Client: My target is aminodeoxychorismate lyase, an enzyme of folate biosynthesis. What is the site like?

Consultant: It spans a helix near the C-terminus, the loop leading into it, and neighbouring strands and turns. Every structure and binding outcome discussed here is computed, not measured.

Client: This is the target sequence: MRHSQVPPVTATATNPATAPGHQRKRKGSPVRIWLDGGLRDVDDAHVSVLDHGLTVGDGVFETLKVTDGRPFALTRHIERLARSARGLGLPEPDADEVRRACTAVTEAEPVPLGRLRVTYTGGLAPLGSDRGDSKPTLVVALSEASRRPDSTAAVTVPWTRNERGALAGLKTTSYGENVLALARAHEQDASEALFANTRGRLCEGTGTNVFVVLDGELHTPPLESGCLAGITRALVAEWAGARESDLPLEVLERAEEVFLTSSLRDVQAVHRVDDRELPGAPGPVTLKAMKLFAERSAADVDP

And this is the starting minibinder, 77 residues long: GPTLDQLIDLYKGAYERWIAAKRAAENGGDDDQQANRDAHRAERRAFLRVLRRAQADGVSAAELQSRIGDFLLKVNQ

Each round is compared with the best design so far, the template. What does L72I do in the binder's fourth helix?

Consultant: It is predicted to diminish binding. Isoleucine branches closer to the backbone and generally suits helices less well, but neither design has a reliable pose, so contacts cannot explain the result.

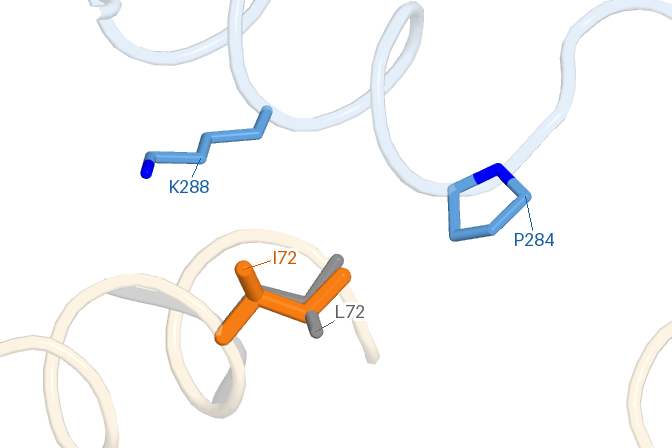
L72I near target P284 and K288, with the old side chain gray, the new one orange and target residues blue. Dashes in these pictures mark polar contacts in a single prediction; the text goes by what most predictions agree on, which may be fewer bonds.

Client: What about P2L, in the N-terminal loop?

Consultant: Predicted affinity is essentially unchanged. The leucine finds no lasting contact with the target, and the template keeps its proline.

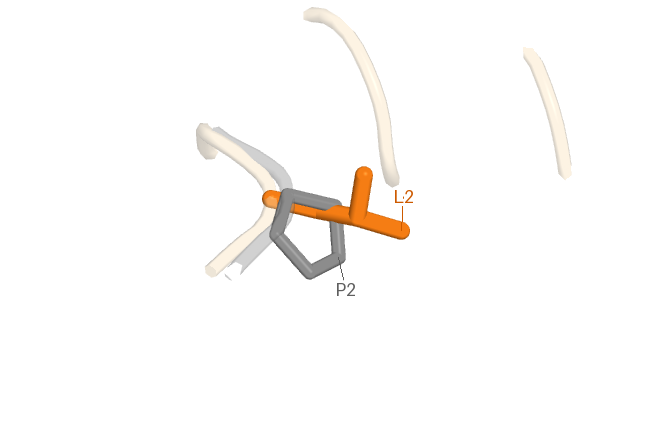
P2L, with no target residue close enough to draw.

Client: And L73D, in helix 4?

Consultant: Predicted affinity falls. A hydrophobic side chain becomes a short, charged one, though without a dependable pose the cause remains open.

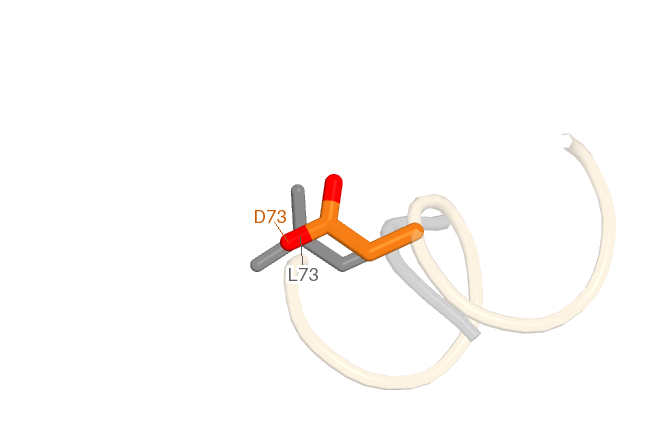
L73D, with the old binder laid onto the new pose and no target residue within drawing range.

Client: How does F47L/L73M fare?

Consultant: The pair is predicted to diminish binding. Helix 2 loses an aromatic ring and helix 4 gains a more flexible side chain. Placement on the target is still uncertain, and neither replacement can be blamed alone.

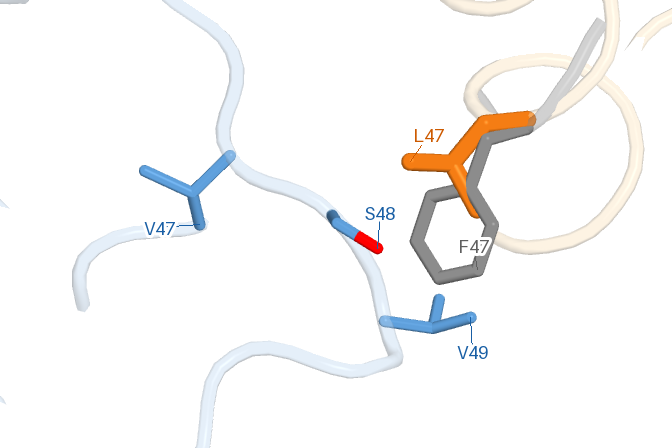
F47L near target V47, S48 and V49, with the old binder laid onto the new pose.

Client: What happens with D70P, in helix 4?

Consultant: Predicted affinity falls. Proline removes a negative charge and constrains the backbone, but there is no trustworthy interface to show whether either matters.

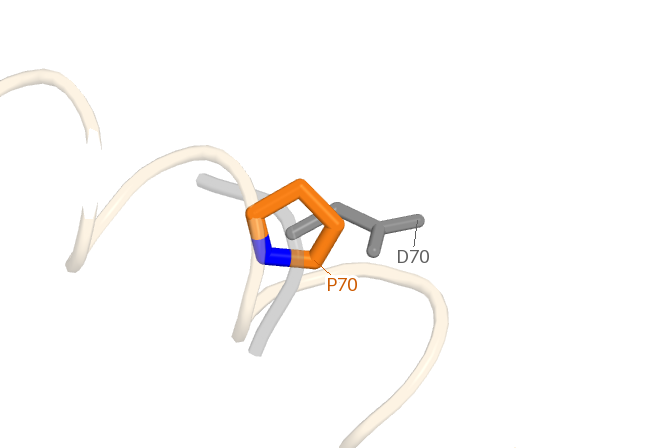
D70P, with the old binder laid onto the new pose and no target residue near enough to show.

Client: And Q65M/G69I, in helix 3 and the following loop?

Consultant: Together they are predicted to diminish binding. Both add hydrophobic surface, yet the binder remains without a settled pose, and their effects cannot be separated.

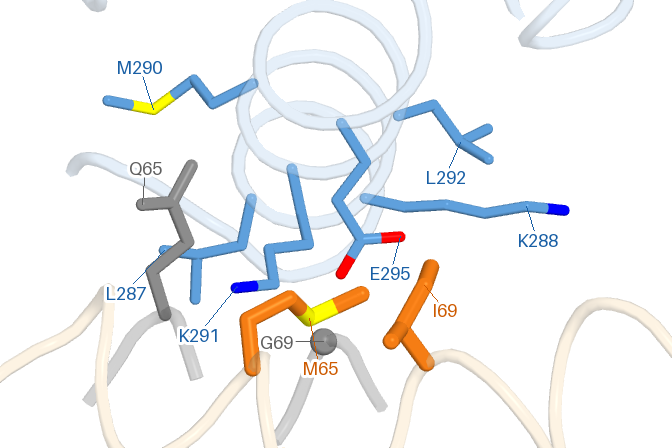
Q65M/G69I with target L287, K288, M290, K291, L292 and E295.

Client: What does Q65I do?

Consultant: It is predicted to boost binding. The binder now takes a well-defined pose, with I65 against target L287, M290 and K291. Leucine, methionine and the hydrocarbon stem of lysine offer a nonpolar surface that probably suits isoleucine better than glutamine. Q65I enters the template.

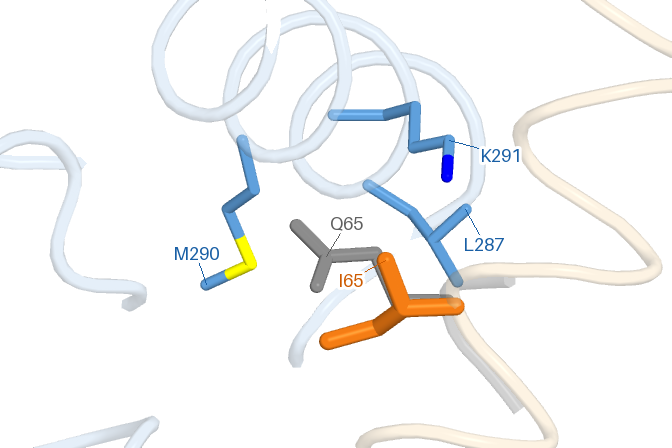
Q65I with target L287, M290 and K291.

Client: On that template, how does G69Q do?

Consultant: Predicted affinity falls sharply. The loop glycine only grazes target L287 and K291, and with glutamine the pose becomes unreliable. There may be little room for a side chain, or the turn may need glycine's backbone freedom. G69 stays.

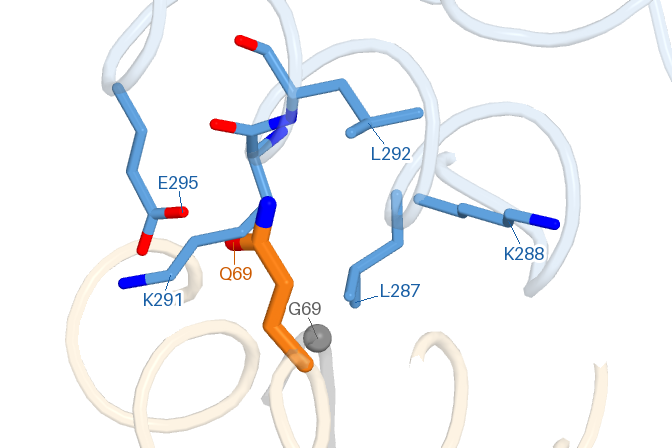
G69Q laid onto the earlier design's pose, near target L287, K288, K291, L292 and E295.

Client: What about L51Q, in helix 2?

Consultant: Predicted affinity rises greatly. Leucine rests against target G280; glutamine keeps that contact and adds a hydrogen bond to the backbone of target P282. An exposed loop backbone plausibly favors such a polar partner.

Elsewhere, binder Y11 and L64 gain packing against target P284 and L287 respectively, and the backbone of binder A61 hydrogen-bonds to target D150. Binder R44 loses its salt bridge to target E256 and its contact with P284. The benefit may therefore involve a wider adjustment of the interface. L51Q is carried forward.

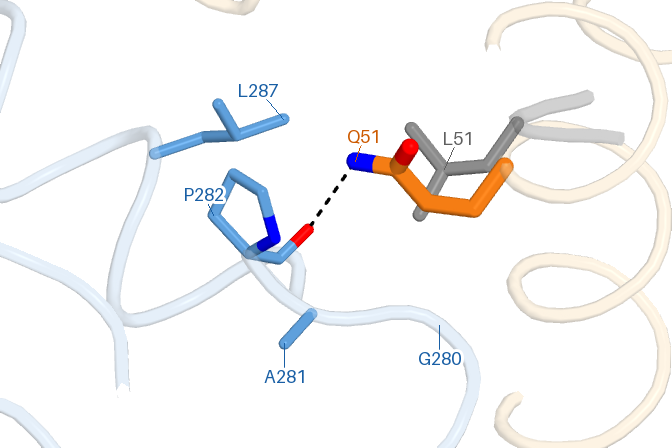
L51Q with target G280, A281, P282 and L287.

Client: And Q51H at the same position?

Consultant: That replacement is predicted to diminish binding. Histidine still touches target G280 but lacks the bond to P282, perhaps because its ring cannot reach as glutamine does. A new contact between binder L72 and target K288 apparently does not compensate, and Q51 stays.

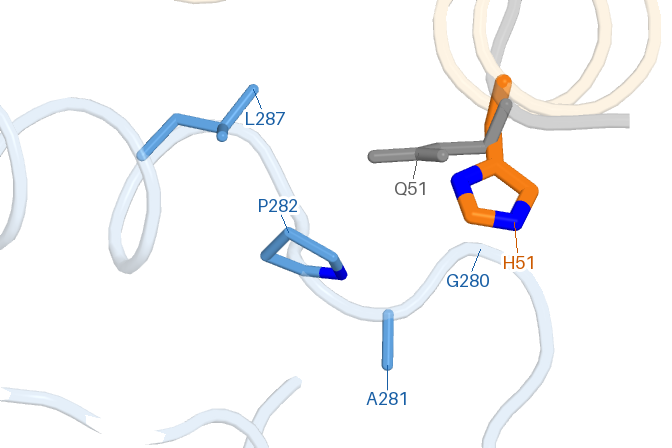
Q51H with target G280, A281, P282 and L287.

Client: What comes of E16D/I68F, in helices 1 and 3?

Consultant: Predicted affinity rises. Position 16 makes no consistent target contact with either side chain. Nor does I68, whereas the larger F68 reaches target L287. Binder R44 trades a hydrogen bond to the backbone of target E256 for a salt bridge, and lies against E256 and P284. Meanwhile, binder K22 loses its salt bridge to target E217, and binder L73 its packing against target K288.

Phenylalanine looks the likelier contributor, but this round does not isolate it. Both replacements join the template.

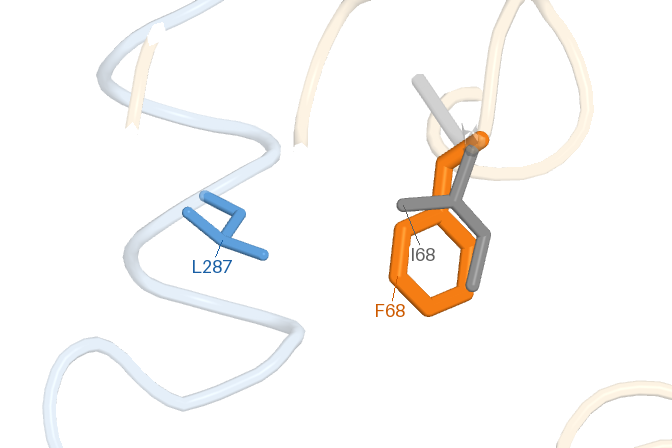
I68F with target L287.

Client: How about H40Y/F68I?

Consultant: The combination is predicted to diminish binding severely. In helix 2, H40 touches target D215 and hydrogen-bonds to E256. Tyrosine keeps both interactions, adding packing against target G216 and E256 and a bond to the G216 backbone. However, I68 no longer reaches target L287. Binder R44 swaps its E256 salt bridge for a backbone bond and leaves target P284, while binder Q51 loses touch with target A281.

The losses seem to outweigh tyrosine's gains, though either replacement could be responsible. The template is unchanged.

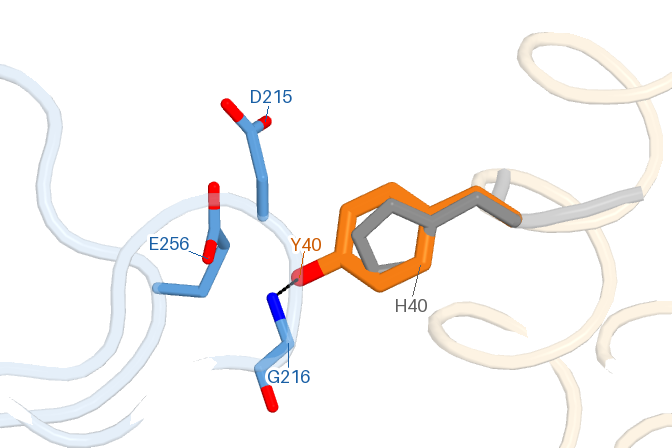
H40Y with target D215, G216 and E256.

Client: What does Q51H do now that the template carries E16D/I68F?

Consultant: Predicted affinity holds about level. Histidine retains the contacts with target G280 and A281 and again loses the P282 hydrogen bond. This time binder F47 gains packing against P282, which may offset the loss. The bond's value thus appears to depend on its surroundings. Q51 remains.

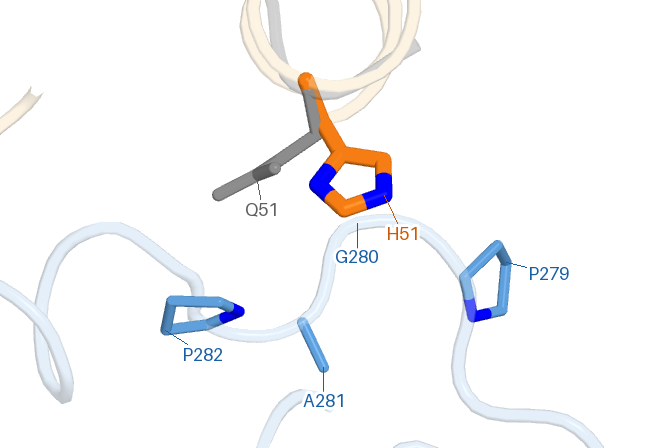
Q51H with target P279, G280, A281 and P282.

Client: And L72Y, in helix 4?

Consultant: Predicted affinity falls steeply. Leucine nestles among target L287, K288 and K291, whereas tyrosine meets P284 and K288. Binder Y11 loses target P284, and binder R44 loses its packing and salt bridge with target E256. New polar contacts appear, from binder K22 to target E217 and from binder H40 and R44 to the target backbone, but seem insufficient. The ring probably fits leucine's space poorly, and L72 stays.

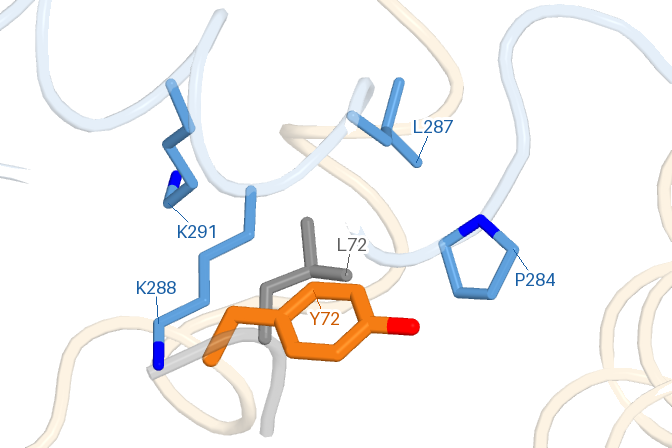
L72Y with target P284, L287, K288 and K291.

Client: Which design comes out best overall?

Consultant: The one carrying E16D/L51Q/Q65I/I68F. Its predicted affinity is far above that of the start, and its interface is modelled with confidence. Its sequence is: GPTLDQLIDLYKGAYDRWIAAKRAAENGGDDDQQANRDAHRAERRAFLRVQRRAQADGVSAAELISRFGDFLLKVNQ

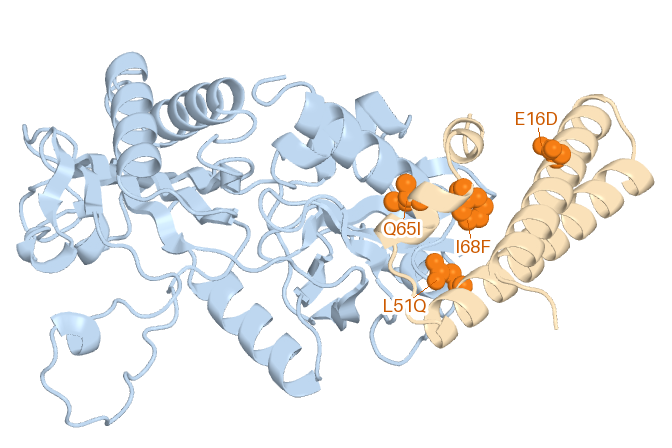
The final complex, with the target pale blue, the binder pale orange and side chains that differ from the start as orange spheres.

Client: So what does this target want from a binder?

Consultant: The predictions favor a hydrophobic cluster around target L287, supplied by binder F47, L64, I65, F68 and L72. Shape matters: isoleucine at 65, leucine at 72 and probably an aromatic ring at 68. Binder Y11 and V75 extend the packing to target P284.

Around that cluster they favor polar partners. Binder Q51 and Q55 hydrogen-bond to the backbone of target P282 and P279 respectively, although histidine can match glutamine at 51 in one background. Binder R44 pairs with target E256 and E257, binder H40 with target E256, and binder D70 with target K291.

They argue against replacing glycine 69 with glutamine, and against leucine at 51, isoleucine or tyrosine at 72, proline at 70 and aspartate at 73. Added hydrogen bonds at the edge do not appear to repay lost packing at the centre.